# Side-chain swaps in a minibinder against LYR motif-containing protein 2

Target, LYR motif-containing protein 2 from Micromonas: MDLQGFIVRGQVLSLMRQLIRATRNAPSDARAELRAEIRRCFEQAKGHADRVTVKHLLSDGRLKLKMLKEMVGFTT

Starting minibinder: MSKKELKRKERKRFLRVFAGMSGALAQAYSEAFAEALAEGKSEEEAKEIGDKALEKESQKILKKLRKILDEHKNV

The two are predicted to dock like this:
């Protein structure tokens, strides 16, 4: 595993954690479902063939995180 | 219907689309992967084709989420 591969894996894990944390502000009846969904998406990402595809999915994921935060309340 | 109720409905719709992502992504991947194998592509090539289809579907989901969020902001 090269240095860039190690960095990208860390970025994927960090994004997953941030998404899970953002669900804390989601309605309680949706929270568990959203967390399960986030985990399923990241399990899918582990099967990808190349680093370029993973970087594109990271970019998409960061936008999804921003929108989730805006929707569920970045209210503190 | 009040502004508060409209905002709640738009948030619920957003979260429902968000919660359906893994299914939509999995379907996009598996359809492209299976089609590639049927065309005689190698498993490695089929995985790459599936990955690109999944990325394209992710971008479609982003556009849908963006649209709902923009509507929510305008209520």
């Amino acid at each position: 595993m090269d240095l860039q591969g190690f960095i990208v894996r860390g970025q994927v894990l960090s994004l997953m954690r941030q998404l899970i944390r953002a669900t804390r502000n989601a309605p309680s009846d949706a929270r568990a479902e959203l967390r399960a969904e986030i985990r399923r998406c990241f399990e899918q990402a582990k099967g990808h063939a190349d680093r370029v595809t993973v970087k594109h999915l990271l970019s998409d994921g960061r936008l999804k995180l921003k929108m989730l935060k805006e929707m569920v309340g970045f209210t503190t | 219907m009040s502004k508060k109720e409209l905002k709640r409905k738009e948030r619920k719709r957003f979260l429902r689309v968000f919660a359906g992502m893994s299914g939509a992504l999995a379907q996009a991947y598996s359809e492209a992967f299976a089609e590639a194998l049927a065309e005689g592509k190698s498993e490695e090539e089929a995985k790459e084709i599936g990955d690109k289809a999944l990325e394209k579907e992710s971008q479609k989901i982003l556009k849908k989420l963006r649209k709902i969020l923009d509507e929510h902001k305008n209520v």

All structures were modelled, and the effects of the swaps were inferred from them rather than measured.

## The middle of the interface

The first candidate, p.Ser22Asn/p.Ser58Lys/p.Leu65Tyr, was predicted to weaken binding greatly. In the starting binder, Ser22 on helix 1 hydrogen-bonded to target Glu37, Arg40 and Gln44. On helix 2, Ser58 hydrogen-bonded to target Asp60 and Lys64, and Leu65 touched target Met67. All the replacements were larger, but with no reliable pose, their contacts could not be read.

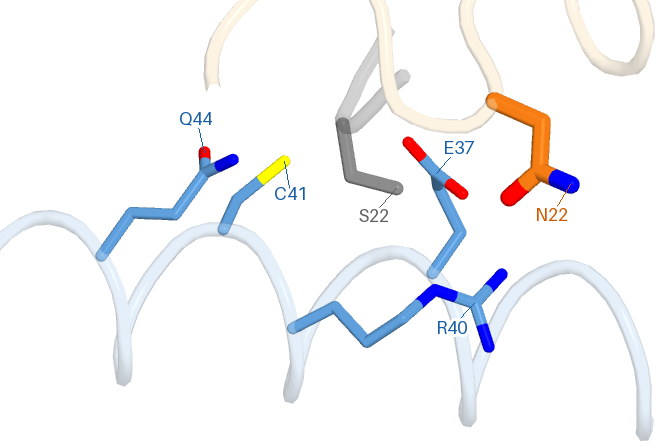
The p.Ser22Asn swap laid onto the earlier pose near target Glu37, Arg40 and Gln44, with the old side chain gray, the new one orange and target residues blue. The close-ups each come from a single predicted structure, whose polar contacts are dashed; some don't hold up in repeat predictions, and the text doesn't count them.

On its own, p.Ser22Asn was also a large predicted loss, again without a dependable pose. In this arrangement, the longer amide may have been unable to reproduce the hydrogen bonds of the compact serine.

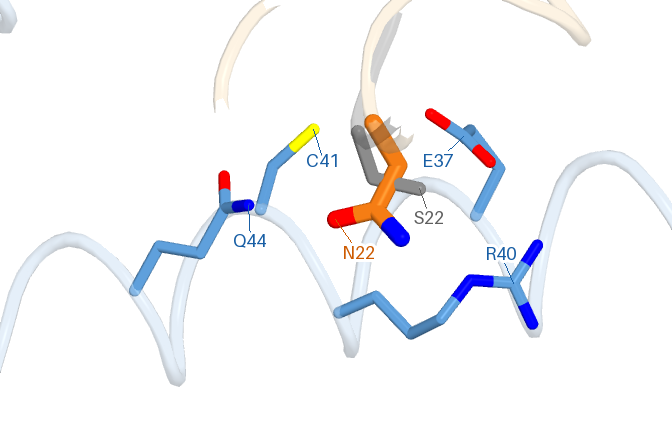
The single swap p.Ser22Asn laid onto the earlier pose, beside target Glu37, Arg40, Cys41 and Gln44.

The helix 2 swap p.Leu54Arg was predicted to impair binding. Leucine had rested on target Leu57, whereas arginine hydrogen-bonded to target His56 and formed a salt bridge with Asp60. The pose shifted, however, and binder Met21 and Ser22 lost hydrogen bonds to target Glu37 and Arg40, respectively. An attractive local pairing may have cost more elsewhere than it returned.

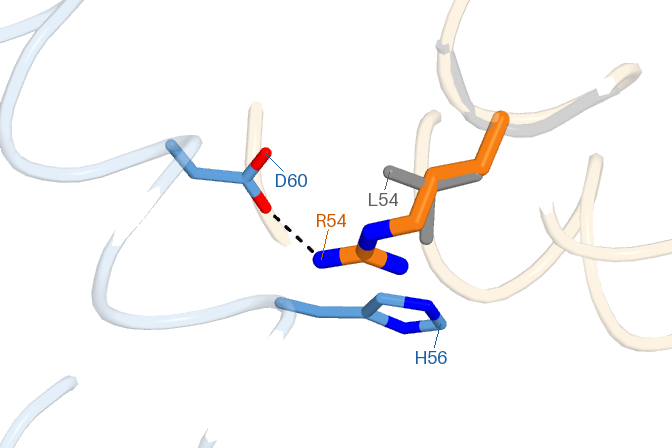
The p.Leu54Arg swap with target His56 and Asp60, the old binder laid onto the new pose.

## The nonpolar patch around target Leu34 and Met71

A large predicted loss followed p.Leu15Ala/p.Gly20Met/p.Leu69Ser, for which no trustworthy pose emerged. Binder Leu15 had covered target Pro27 and Leu34, Leu69 had lain against target Met67, Glu70 and Met71, and Gly20 had only grazed target Glu37. Shortening both leucines plausibly removed useful packing, though the added methionine could also have interfered.

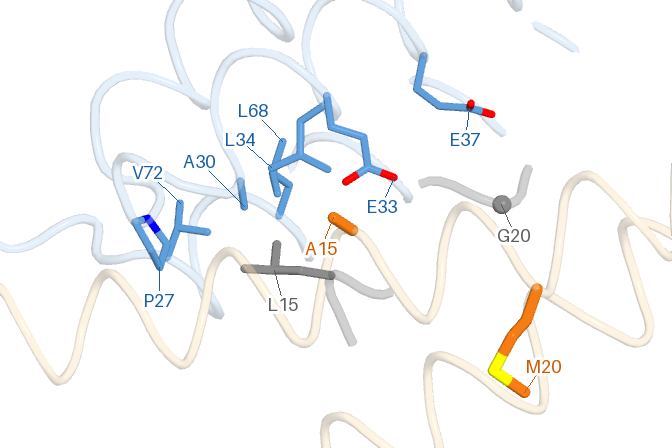
The p.Leu15Ala and p.Gly20Met swaps laid onto the earlier pose, near target Pro27, Leu34 and Glu37.

The candidate p.Lys12Arg/p.Leu54Arg/p.Leu62Ile was predicted to strengthen binding and became the parent sequence. Binder position 12 had no stable target contact before or after, and Ile62 kept leucine's contacts with target Asp60, Leu63 and Lys64. Arg54 now leaned on target His48. Since that swap alone had been unfavorable, its companions apparently changed its setting, but the contacts did not explain the gain.

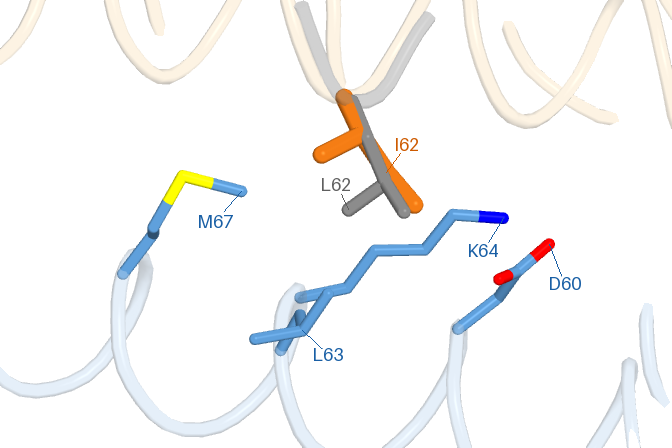
The p.Leu62Ile swap beside target Asp60, Leu63, Lys64 and Met67.

Next, p.Arg11Phe/p.Leu65Tyr/p.Leu69Arg was predicted to be highly beneficial, and all three swaps entered the parent sequence. Binder Arg11 had touched only target Met71, while phenylalanine also reached Ala26, Pro27, Ala30, Leu34 and Val72, a nonpolar cluster well suited to an aromatic ring.

On helix 2, Tyr65 extended leucine's packing from target Met67 to Met71 and hydrogen-bonded to Glu70 and the Met67 backbone. Binder Arg69 gave up leucine's contact with target Met67 but formed a salt bridge with Glu70. The pose shifted too, so the gain could not be assigned to one swap.

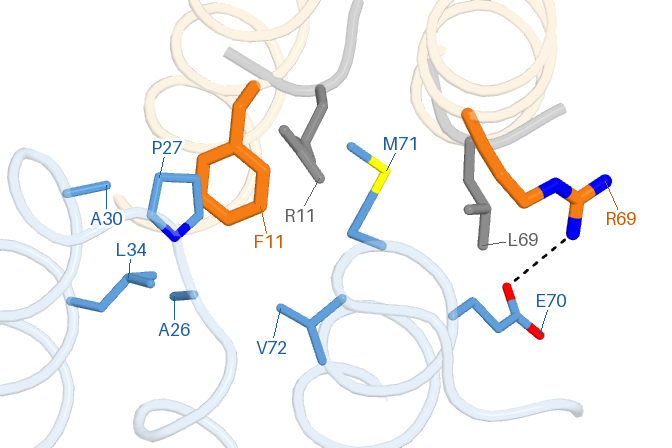
The p.Arg11Phe and p.Leu69Arg swaps among target Ala26, Pro27, Ala30, Leu34, Glu70, Met71 and Val72.

## Target Asp60 and the flanking charges

The candidate p.Leu25Arg/p.Arg54Phe/p.Tyr65Leu was predicted to weaken binding sharply. In the parent's pose, binder Arg54 paired with target Asp60 and hydrogen-bonded to the His56 backbone, whereas phenylalanine merely rested against His56 and Ser59. Binder Leu65 retained only packing against target Met67. On helix 1, where Leu25 had hardly reached the target, arginine bonded to target Ser59 and Asp60, but this apparently could not offset the losses.

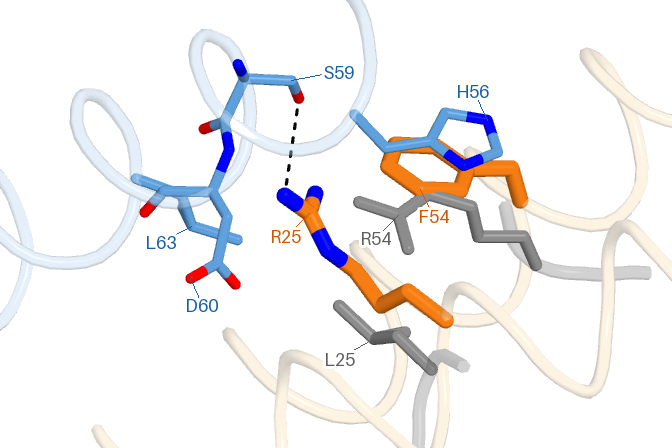
The p.Arg54Phe and p.Leu25Arg swaps near target His56, Ser59, Asp60 and Leu63.

With p.Arg8Asp/p.Phe11Asn/p.Tyr65Leu, the predicted loss was large and the binder could not be placed reliably. Binder Arg8 had touched target Asp29, which an aspartate might repel. The other swaps removed the rings at positions 11 and 65, probably stripping much of the cover from the target's nonpolar patch.

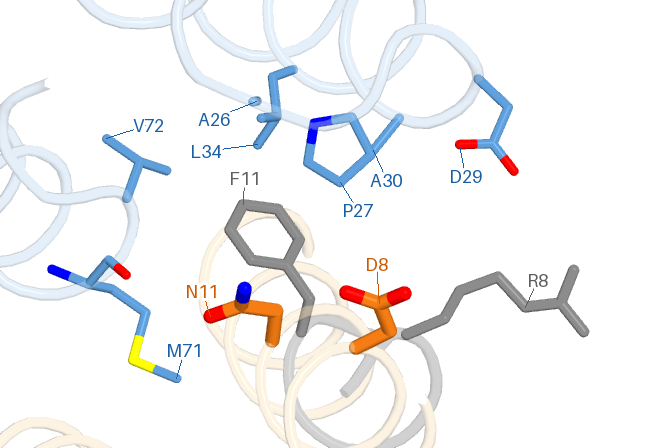
The p.Phe11Asn and p.Arg8Asp swaps by target Pro27, Asp29, Leu34 and Met71.

The combination p.Arg8Lys/p.Ala19Tyr/p.Lys47Glu was predicted to be strongly deleterious, although each new side chain found a partner. Binder Lys8 turned a contact with target Asp29 into a salt bridge, Tyr19 kept alanine's contact with target Glu37 and hydrogen-bonded to Glu33, and Glu47 traded target Val52 for a salt bridge with Arg51.

Meanwhile, binder Phe18 and Ser22 lost hydrogen bonds to target Lys64 and Asp60, respectively. The new pairings may have been worth little, since exposed polar groups interact well with water anyway.

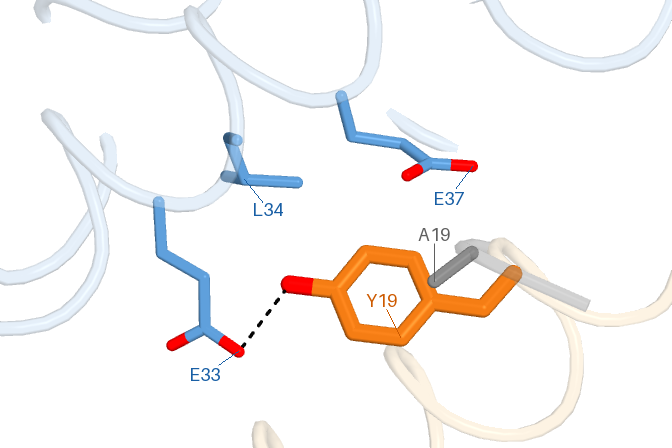
The p.Ala19Tyr swap beside target Glu33, Leu34 and Glu37.

For p.Ala19Lys/p.Arg54Glu/p.Arg69Leu, the prediction was much weaker binding. Binder Lys19 added a salt bridge to target Glu33. Glu54 paired with target Lys55 instead of Asp60, and Leu69 packed against target Met71 and Phe74 but gave up the bridge to Glu70. Losing both arginines opposite acidic residues may have mattered, as may crowding at position 19, where both larger residues belonged to poor candidates.

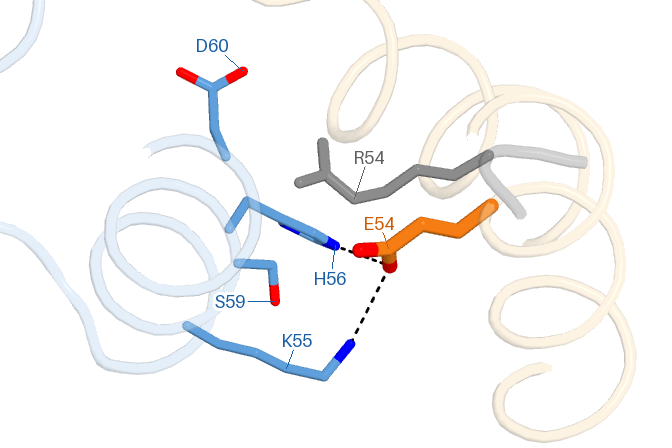
The p.Arg54Glu swap with target Lys55, His56, Ser59 and Asp60.

## The contact face of binder helix 1

The swaps p.Phe14Lys/p.Leu25Tyr/p.Tyr29Arg were predicted to impair binding severely and yielded no credible pose. Binder Phe14 had nestled against target Met67, Leu68 and Met71, an unpromising environment for a charge. Binder Tyr29 had covered target Val52 and His56, while Leu25 only brushed target Asp60. Replacing either ring could have been costly.

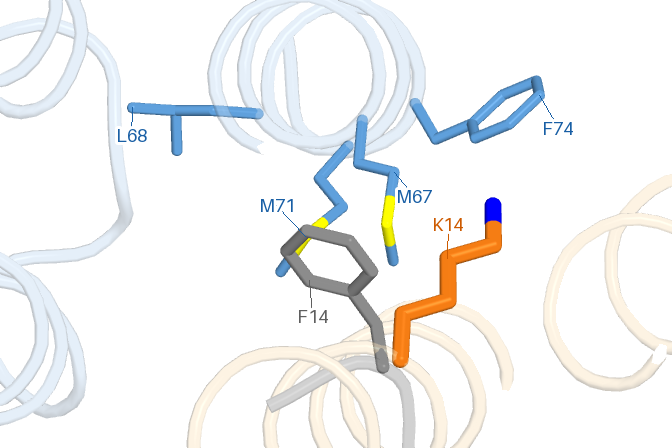
The p.Phe14Lys swap facing target Met67, Leu68, Met71 and Phe74.

The candidate p.Ser22Val/p.Tyr29Glu/p.His72Gly brought a large predicted loss, with its placement uncertain. Valine could not donate the hydrogen bonds that binder Ser22 now made to target Asp60 and Lys64. Glutamate replaced the ring over target Val52 and His56, and glycine removed the side chain touching target Met71, perhaps also loosening helix 2.

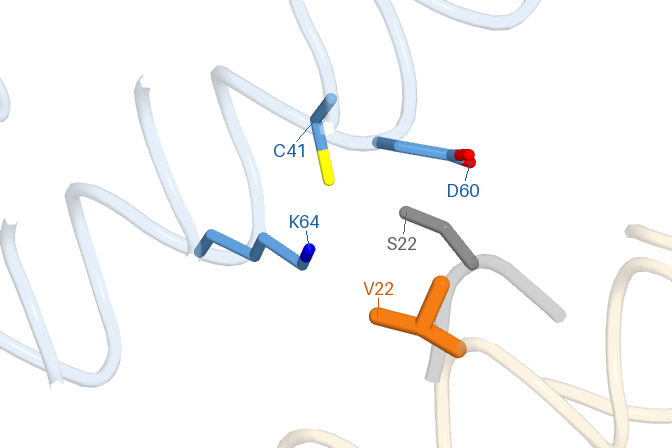
The p.Ser22Val swap laid onto the earlier pose, near target Cys41, Asp60 and Lys64.

The set p.Phe18Lys/p.Asp51Leu/p.Ile62Phe was predicted to be highly deleterious and left the pose unresolved. Binder Phe18 had sat among target Leu34, Glu37, Ile38 and Lys64, where lysine would probably bury its charge. Leucine could not replace binder Asp51's bonds to target Lys55 and His56, and Phe62 may have been too bulky where isoleucine met target Leu63.

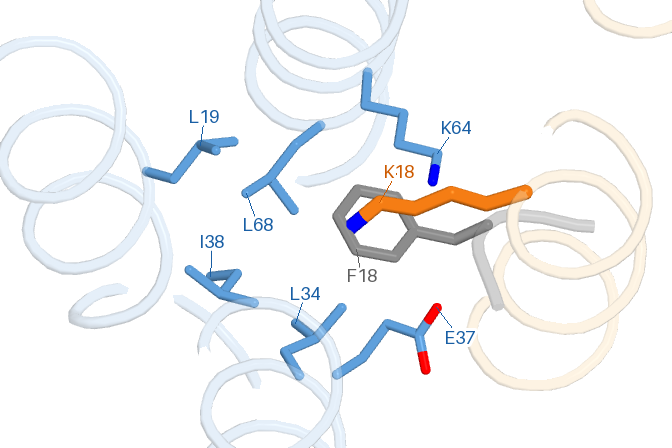
The p.Phe18Lys swap among target Leu34, Glu37, Ile38, Lys64 and Leu68.

## The target's C-terminal end

The single swap p.His72Met, near the end of helix 2, was predicted to improve binding and joined the parent sequence. Histidine had touched target Met71, and methionine reached Phe74 as well. Binder Lys7 and Lys73 also engaged target Phe74, and Phe11 reached target Thr75, although some contacts elsewhere lapsed. A flexible nonpolar side chain probably suited this greasy stretch better than a polar ring.

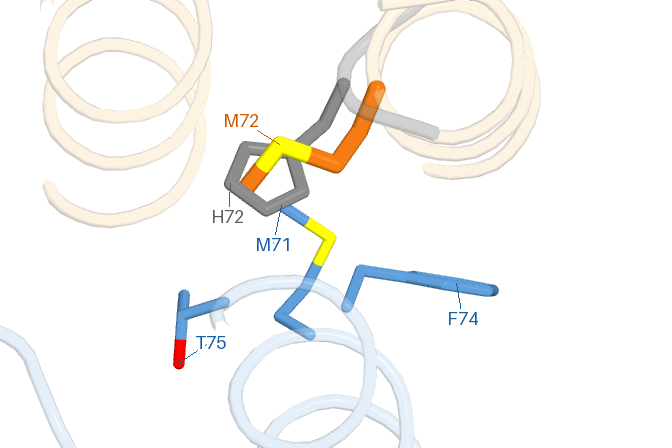
The p.His72Met swap beside target Met71, Phe74 and Thr75.

## The rim and core along helix 1

The candidate p.Gly23Asp/p.Leu37Arg/p.Ser58Lys was predicted to be neutral, leaving the parent sequence unchanged. Binder position 23, previously without a steady partner, gained a salt bridge to target Arg40, while position 37 stayed out of contact. Where binder Ser58 had skimmed target Leu63, lysine packed against it and hydrogen-bonded to Ser59. These peripheral additions seemed to contribute little.

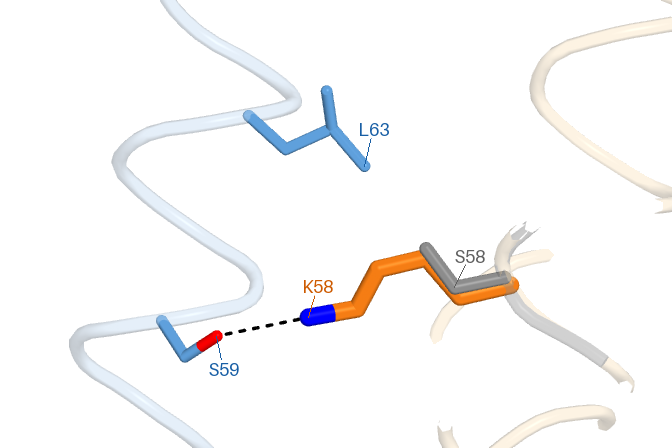
The p.Ser58Lys swap next to target Ser59 and Leu63.

No appreciable change in binding was predicted for p.Ser22Asn/p.Gly23Asp/p.Leu37Arg. Binder Asn22 kept serine's hydrogen bond to target Lys64 and added contacts with Cys41 and Asp60, while Arg54 lost its bond to the target His56 backbone. Neither binder Asp23 nor Arg37 held a steady contact, suggesting that the previous candidate's bridge to target Arg40 was fragile.

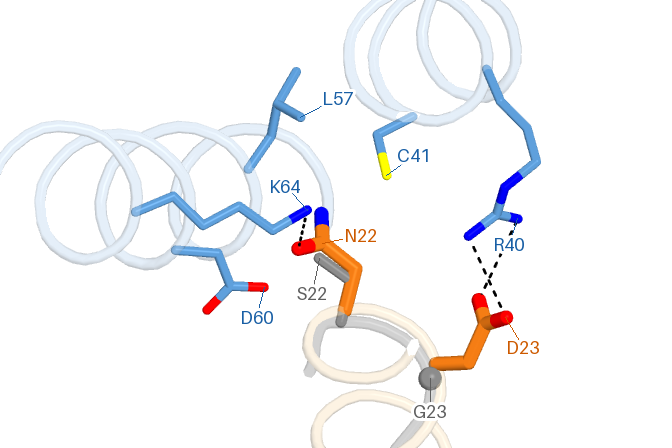
The p.Ser22Asn and p.Gly23Asp swaps near target Arg40, Cys41, Asp60 and Lys64.

The all-nonpolar swaps p.Phe14Ile/p.Leu15Val/p.Leu25Met were predicted to weaken binding greatly. Binder Ile14 kept target Met71 but lost Met67 and Leu68, and Phe18 lost target Glu37 and Ile38. Val15 added target Ala30 to leucine's contacts, and Met25 remained as marginal as leucine. Hydrophobicity alone seemed insufficient: the smaller, β-branched residues probably filled the space less well and favor helices less.

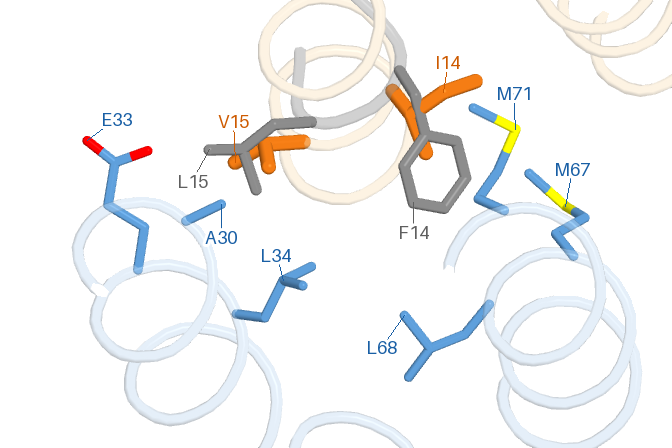
The p.Leu15Val and p.Phe14Ile swaps facing target Ala30, Leu34, Met67, Leu68 and Met71.

In this parent sequence, p.Ser22Asn alone was predicted to be neutral and was not retained. Asparagine preserved the hydrogen bond to target Lys64 and touched Cys41. The same swap had been a large predicted loss in the starting binder, where serine faced target Glu37, Arg40 and Gln44. Its effect thus appeared to depend on the pose and the surrounding sequence.

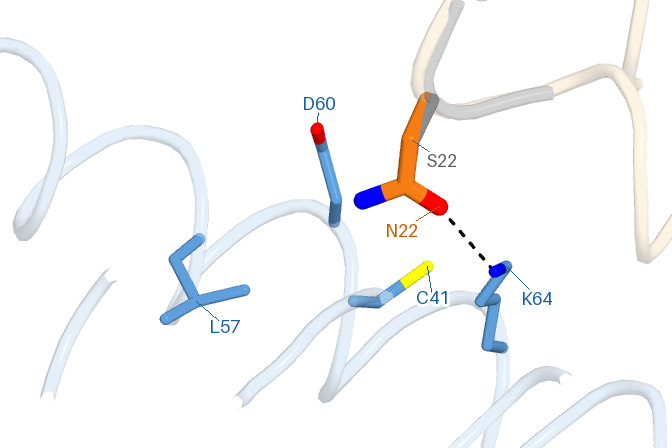
The p.Ser22Asn swap with target Cys41, Leu57, Asp60 and Lys64.

## What the predictions favor

The best design carried p.Arg11Phe/p.Lys12Arg/p.Leu54Arg/p.Leu62Ile/p.Leu65Tyr/p.Leu69Arg/p.His72Met. It had a confidently modelled interface and was predicted to bind far better than the starting binder.

Final sequence: MSKKELKRKEFRRFLRVFAGMSGALAQAYSEAFAEALAEGKSEEEAKEIGDKAREKESQKIIKKYRKIRDEMKNV

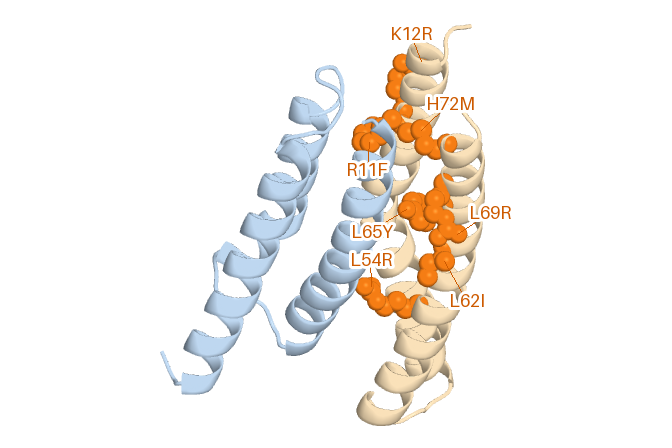
The whole final complex, with the target pale blue, the binder pale orange and the side chains that differ from the start as orange spheres.

Above all, the predictions favored large nonpolar side chains over the target surface formed by Pro27, Leu34, Ile38, Met67, Leu68 and Met71. Binder Phe11, Phe14 and Phe18 supplied these, supported by Leu15. Tyr65 combined packing with hydrogen bonding, and Met72, the only swap predicted to help on its own, extended the cover to target Phe74. Farther along, binder Ile62 met target Leu63, and Tyr29 covered target Val52 and His56.

Around that core, the preferred design matched charges: binder Arg54 with target Asp60, Arg69 with target Glu70, and Asp51 with target Lys55. Binder position 22 accepted serine or, in the later pose, asparagine, either one hydrogen-bonding to target Lys64.

The predictions argued against shrinking or charging the aromatic positions, enlarging Ala19, or removing the paired arginines, though these lessons came from combined swaps. They also gave little reward for extra salt bridges at the rim, especially when established contacts were lost along the way.